User: The target is an SCP2 domain-containing protein from Hortaea werneckii, possibly just one domain of it: MSLKEDAWPSSAGFDLIADALKDDAQKQDAIKKGGNIFAFTLKNDQGKEESWHIDLKETGTVGKGLAPQGKKPGVTLVLSDVEFAKLISGKANAQNMFMQGKLKIKGNMMAATKLGPILEKAQSKAKL

The starting binder is a nanobody, numbered sequentially along its chain: EVQLVESGGGLVQAGGSLRLSCVASGIISSNNYLAWYRQPPGNERDWVATISPDETDYADSVKGRFTVSRDNAKNTLYLQMNSLEPEDTATYYCWDFNRDIWGQGTLVTVSS

A model of the two together, with the target as the first chain:
């Protein structure tokens, strides 16, 4: 069950995060550190938007849409597919991207600043 | 250097209202992302409300009871708190996300 959508090449990163979270110790650590449901709405080069989420509040799962069924995201990040690739590769961080007008944040903005360690695990496993 | 100062906290009975202010020592642009957080005694800081250029957003626990607003002419962020509950007892902080600066906090105590 791949989360990647070909029209959003960076969405492969969600599959890598999901794989990392299969380890129960990593899952529990990520929930402790994340403490929130993170939604990502990505715009591709055709102007189309799609959303994925990482639930680091309760379930430690990754999926399509803004949140698991029956839940709401605590924070939503809206950015282009290209900028998301930079975020997950460690080439950019959320606050700097926001200051450059490349990222919009809805909800609990402090949670967005804590994404770095979570995304670093996906980067170390991505081999991109 | 910009500083943020919260005020308006105090003791209030359950069901009451308070209006908190956060005054900045410098200009707050309409493009700034500003937020209220609160720290209940012995707990971590919890998100309360965000005001951005396009919208306002609220934690579920305060939605419908609290309203965030801003007055750019006065460089002030407000939090109107209605229908207060004892669980709203906390030190309330304002945060300027653009500058990554916090205020010193103002204590709100809601008695039953």
């Amino acid at each position: 069950m791949s989360l990647k959508e070909d029209a959003w090449p960076s969405s492969a990163g969600f599959d890598l995060i999901a794989d990392a979270l299969k380890d129960d110790a990593q899952k529990q650590d990520a929930i402790k550190k994340g403490g929130n449901i993170f939604a990502f709405t990505l715009k591709n080069d055709q102007g189309k938007e799609e959303s994925w989420h990482i639930d680091l509040k309760e379930t430690g799962t990754v999926g399509k849409g803004l949140a698991p069924q029956g839940k709401k995201p605590g924070v939503t990040l809206v950015l282009s597919d290209v900028e998301f690739a930079k975020l997950i590769s460690g080439k950019a961080n959320a606050q700097n991207m926001f200051m450059q007008g490349k990222l919009k944040i809805k909800g609990n903005m402090m949670a967005a600043t804590k994404l770095g360690p979570i995304l670093e695990k996906a980067q170390s496993k991505a081999k991109l | 250097e910009v500083q943020l100062v919260e005020s308006g906290g105090g003791l209030v009975q359950a069901g009451g209202s308070l209006r908190l202010s956060c005054v900045a020592s410098g200009i707050i642009s309409s493009n700034n992302y500003l937020a209220w957080y609160r720290q209940p005694p012995g707990n971590e800081r919890d998100w309360v409300a965000t005001i951005s250029p396009d919208e306002t957003d609220y934690a579920d626990s305060v939605k419908g009871r609290f309203t965030v607003s801003r007055d750019n002419a006065k460089n002030t962020l407000y939090l109107q708190m209605n229908s207060l509950e004892p669980e709203d007892t906390a030190t309330y902080y304002c945060w300027d996300f653009n500058r990554d600066i916090w205020g010193q906090g103002t204590l709100v105590t809601v008695s039953s």

Where do they meet?

Reply: The site combines the target's helical Gln95, Phe98, Met99, Met109, Met110 and Thr113 with a strand, Lys104 to Lys106, and loop residues Gly107 and Asn108. Both the CDR loops and the framework of the nanobody touch it. Every structure and binding effect here is a computed prediction, not a measurement. Each round changes the incumbent, the best binder so far.

User: What does serine 52 to phenylalanine do, in CDR2?

Reply: Binder Ser52 has no steady target contact. The change is expected to hurt badly, and no reliable binding arrangement emerges. There may be too little room for a ring.

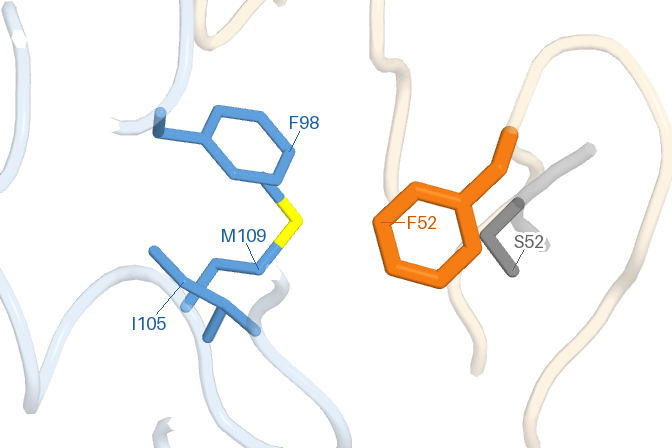
Serine 52 to phenylalanine near target Phe98, Ile105 and Met109, with the old side chain gray, the new one orange and target residues blue. Throughout, dashed lines are the polar contacts of just the one model drawn; only those that persist from model to model count as bonds in the text.

User: And phenylalanine 97 to tyrosine, in CDR3?

Reply: Binder Phe97 rests against target Gln95, Phe98, Ile105, Met109 and Thr113, and its backbone hydrogen-bonds to Gln95. Tyrosine is expected to hurt. Its binding position is uncertain, but a hydroxyl may be unwelcome in such greasy surroundings.

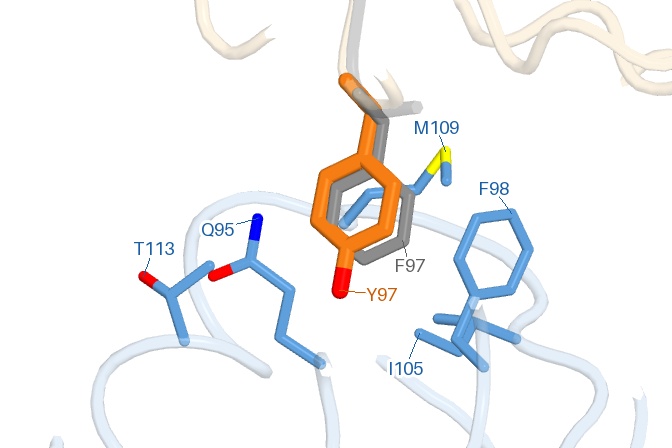
Phenylalanine 97 to tyrosine, with target Gln95, Phe98, Ile105, Met109 and Thr113.

User: What about tyrosine 33 to phenylalanine, in CDR1?

Reply: Binder Tyr33 lies against target Phe98, Ile105 and Met109. This change is expected to hurt severely. The complex cannot be modelled with confidence, and the old contacts do not explain why.

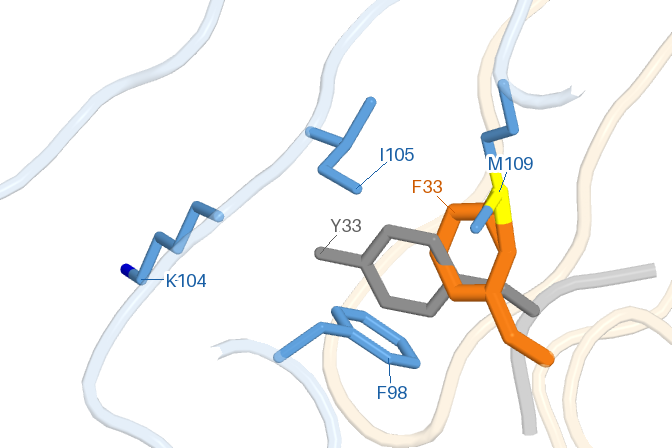
Tyrosine 33 to phenylalanine, with target Phe98, Lys104, Ile105 and Met109.

User: How does asparagine 98 to tryptophan fare, in CDR3?

Reply: Binder Asn98 touches target Phe98 and Met99. Tryptophan is expected to hurt, and it leaves the binder's placement unresolved. Its double ring may be too bulky here.

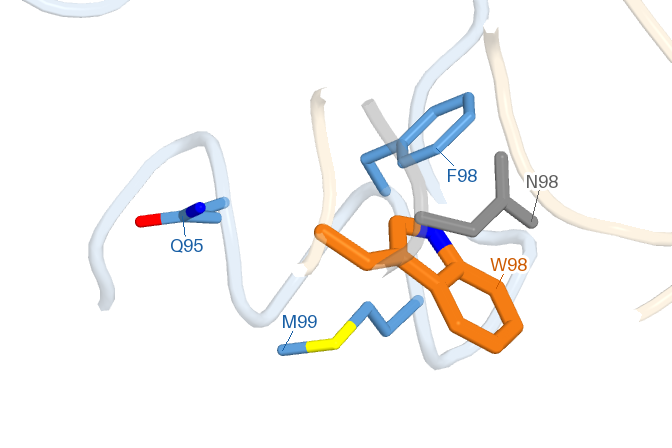
Asparagine 98 to tryptophan, with target Gln95, Phe98 and Met99.

User: What if the change is phenylalanine 97 to histidine?

Reply: The original ring sits among target Phe98, Ile105, Met109 and their neighbors. Histidine is expected to hurt. No dependable arrangement appears; a smaller, more polar ring probably suits this hydrophobic patch less well.

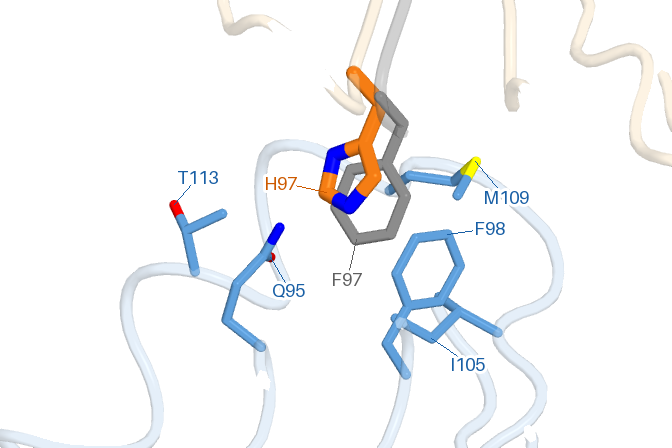
Phenylalanine 97 to histidine, with target Gln95, Phe98, Ile105, Met109 and Thr113.

User: And tyrosine 33 to alanine?

Reply: The tyrosine contacts target Phe98, Ile105 and Met109. Alanine is expected to help, and this design becomes the incumbent. Ala33 still touches Phe98 and Met109, though not Ile105, while binder Asp54 and Asp57 now press against target Lys104 and Gly107, respectively. Removing the ring may let CDR2 settle closer. Since alanine also lacks a hydroxyl, that loss alone cannot explain the phenylalanine result.

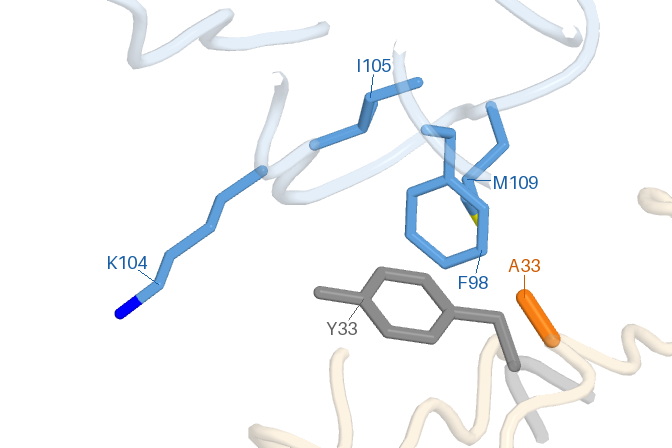
Tyrosine 33 to alanine, with target Phe98, Lys104, Ile105 and Met109.

User: What does asparagine 31 to leucine do, in CDR1?

Reply: Binder Asn31 only grazes target Phe98. The change is expected to make little difference, so the incumbent stands. Leucine grazes the same residue, apparently too lightly for its hydrophobicity to matter.

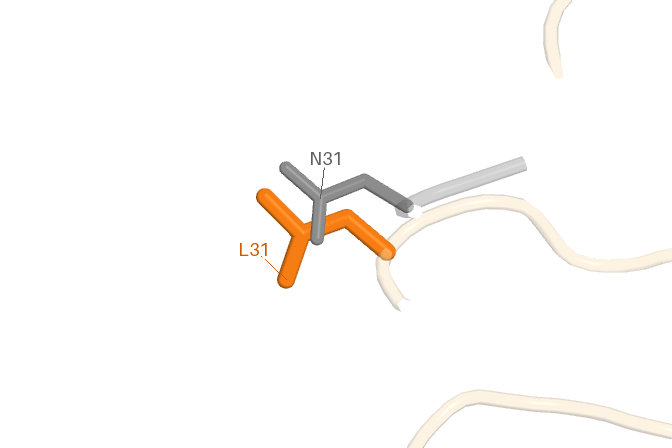
Asparagine 31 to leucine, with no target residue near enough to draw.

User: How about phenylalanine 97 to isoleucine?

Reply: In the incumbent, the ring meets target Gln95, Phe98, Ile105, Met109 and Thr113. Isoleucine is expected to hurt. It packs against Phe98 and Met109 and makes a backbone hydrogen bond to Gln95, but misses Ile105 and Thr113. Binder Tyr37 gains a hydrogen bond to the target's Met109 backbone, while binder Ala33, Thr50 and Asp54 lose their links to target Met109, Gly107 and Lys104, respectively. Hydrophobicity without the ring's shape and reach seems insufficient.

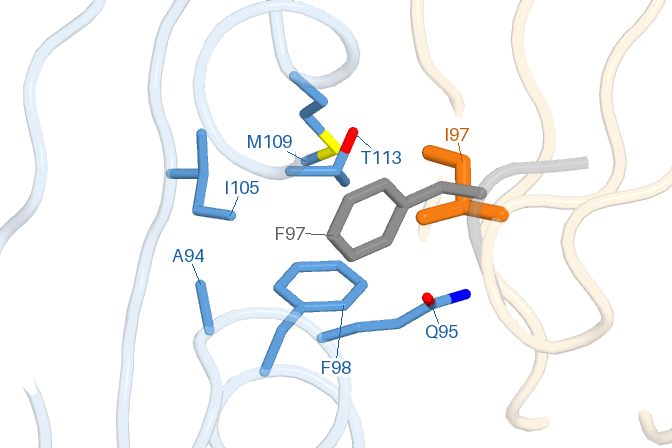
Phenylalanine 97 to isoleucine, with target Ala94, Gln95, Phe98, Ile105, Met109 and Thr113.

User: And phenylalanine 97 to proline?

Reply: This replaces the same ring, which spans the target's patch from Gln95 to Thr113. Proline is expected to hurt greatly, and no trustworthy complex results. It lacks both the aromatic surface and a backbone NH, and may also distort CDR3.

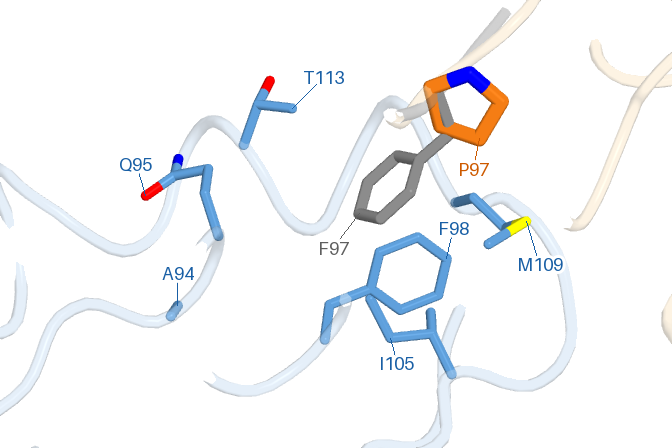
Phenylalanine 97 to proline, with target Ala94, Gln95, Phe98, Ile105, Met109 and Thr113.

User: What happens with aspartate 54 to glycine, in CDR2?

Reply: Binder Asp54 leans on target Lys104. Glycine is expected to neither help nor hurt, and is not kept. It makes no lasting contact, but binder Glu55 forms a salt bridge with Lys104, which may compensate.

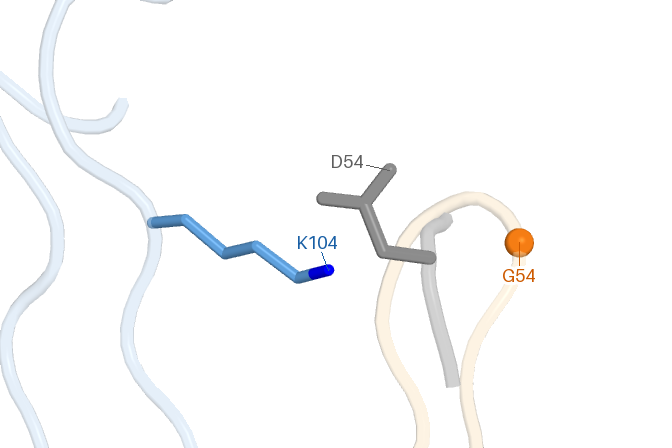
Aspartate 54 to glycine, with target Lys104.

User: And aspartate 57 to asparagine, also in CDR2?

Reply: Binder Asp57 touches target Gly107 and hydrogen-bonds to its backbone. Asparagine is expected to hurt substantially. It keeps both interactions and even touches target Lys106, so lost contacts are not the explanation. The negative charge may matter beside this lysine-rich strand.

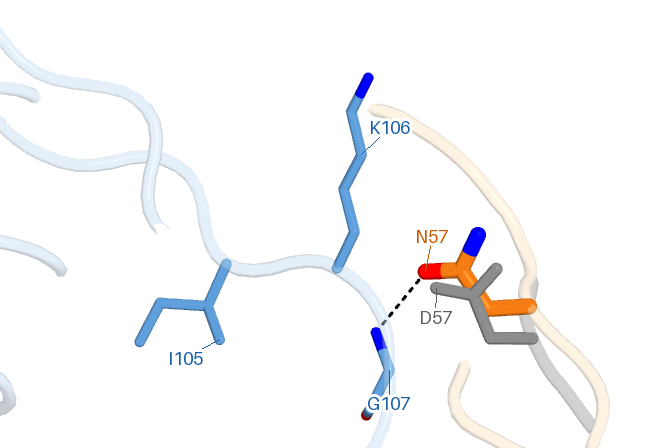
Aspartate 57 to asparagine, with target Ile105, Lys106 and Gly107.

User: What about aspartate 57 to serine?

Reply: The aspartate again starts with packing and a hydrogen bond at target Gly107. Serine is expected to hurt, though less than asparagine. The bond survives and the packing goes. Both replacements are neutral, which fits a role for charge, but the contacts do not explain their order.

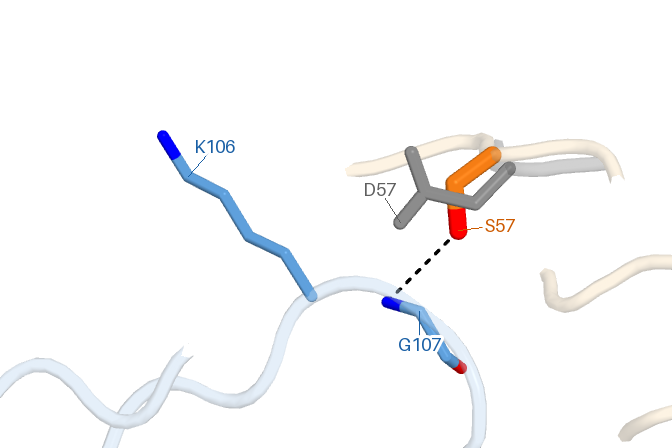
Aspartate 57 to serine, with target Lys106 and Gly107.

User: How does proline 53 to arginine fare, in CDR2?

Reply: Binder Pro53 just brushes target Phe98. No real effect is expected, and the incumbent stays. Arginine finds no steady partner, and binder Asp54, Glu55 and Asp57 stop packing against target Lys104, Lys106 and Gly107, respectively. Those close contacts may individually count for little.

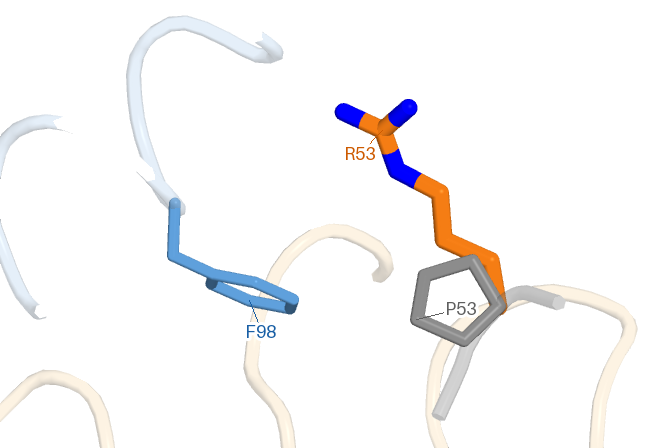
Proline 53 to arginine, with target Phe98.

User: And asparagine 31 to arginine?

Reply: The asparagine has only its faint contact with target Phe98. Arginine is expected to help, so it joins Ala33 in the incumbent. It skims target Phe98, Met99 and Gly101, while binder Asn98 stops packing against target Phe98. Its longer reach might offer something leucine cannot, but such light contacts do not clearly explain the gain.

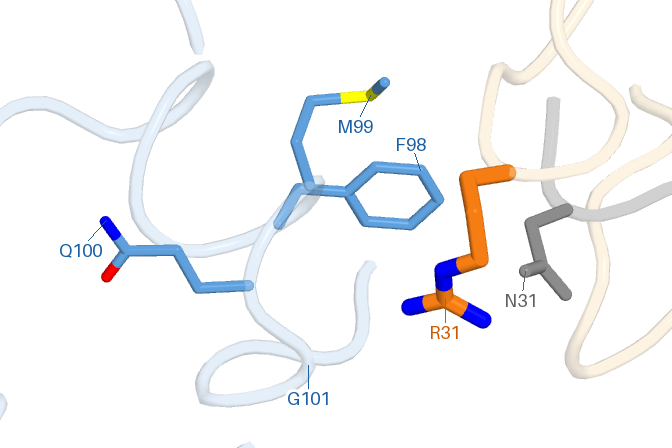
Asparagine 31 to arginine, with target Phe98, Met99, Gln100 and Gly101.

User: What does phenylalanine 97 to serine do?

Reply: Binder Phe97 still covers the hydrophobic patch, with its backbone bonded to target Gln95. The change is expected to hurt. Serine scarcely reaches target Gln95 and Met109, and binder Asn98 loses target Met99. Such a small polar side chain presumably leaves the patch unfilled.

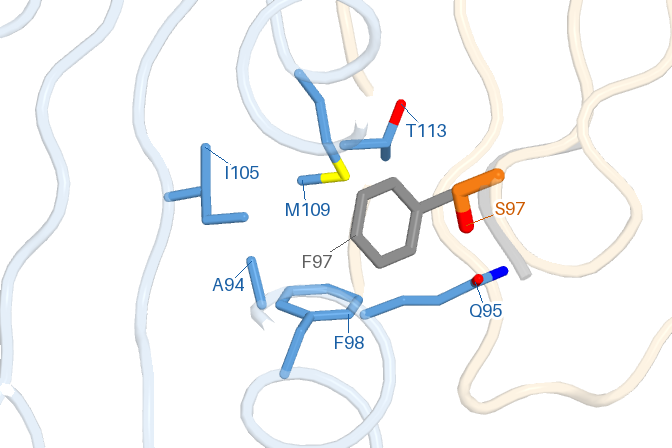
Phenylalanine 97 to serine, with target Ala94, Gln95, Phe98, Ile105, Met109 and Thr113.

User: How about asparagine 98 to glutamine?

Reply: Binder Asn98 now rests on target Met99 alone. Glutamine is expected to help and is carried forward. It touches the same methionine, so the reason is unclear; its extra methylene may improve the fit without tryptophan's bulk.

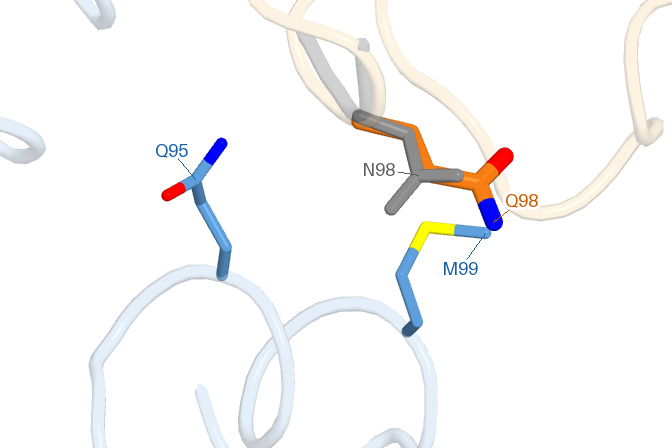
Asparagine 98 to glutamine, with target Gln95 and Met99.

User: And glutamine 98 to phenylalanine?

Reply: Binder Gln98 lies against target Met99. Phenylalanine is expected to do about as well, so glutamine stays. The ring keeps Met99 and adds target Gln95, for no clear gain. A single ring seems to fit here, although tryptophan fares worse in an earlier incumbent.

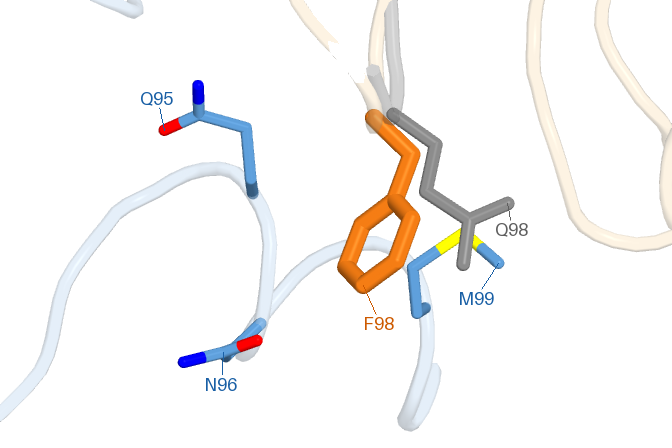
Glutamine 98 to phenylalanine, with target Gln95, Asn96 and Met99.

User: What about glutamate 55 to glutamine, in CDR2?

Reply: Binder Glu55 rests against target Lys106. Binding is expected to stay much the same, and the change is not adopted. Glutamine keeps that contact, and binder Trp47 gains a hydrogen bond to the target's Gly107 backbone. This particular charge appears dispensable.

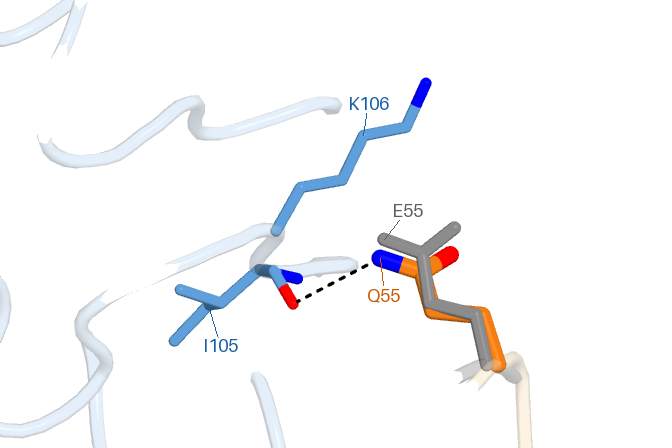
Glutamate 55 to glutamine, with target Ile105 and Lys106.

User: Which design is best overall?

Reply: It carries tyrosine 33 to alanine, asparagine 31 to arginine and asparagine 98 to glutamine. Together they are expected to help greatly relative to the start, and the interface is modelled with confidence. Its sequence is: EVQLVESGGGLVQAGGSLRLSCVASGIISSRNALAWYRQPPGNERDWVATISPDETDYADSVKGRFTVSRDNAKNTLYLQMNSLEPEDTATYYCWDFQRDIWGQGTLVTVSS

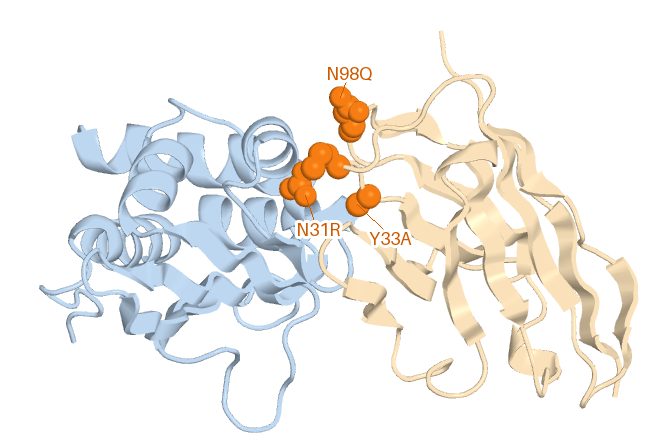
The final complex, with the target pale blue, the binder pale orange and side chains that differ from the start as orange spheres.

User: So what does this target want from a binder?

Reply: The predictions favor phenylalanine at binder position 97, against target Gln95, Phe98, Ile105, Met109 and Thr113, and aspartate at 57, bonded to the target's Gly107 backbone. Around these, they prefer a small alanine at binder position 33, arginine at 31, and glutamine or phenylalanine at 98, beside target Met99.

Binder Tyr37, Trp47, Trp95 and Trp102 cover the target's stretch from Gly107 to Met110, Thr50 hydrogen-bonds to target Gly107, and Asp60 forms a salt bridge with target Lys72, although no round tests these positions. Binder positions 53 to 55 tolerate the single changes tried.

The predictions argue against phenylalanine at binder position 33 or 52, tryptophan at 98, neutral replacements for Asp57, and trading Phe97 for anything more polar, smaller or nonaromatic.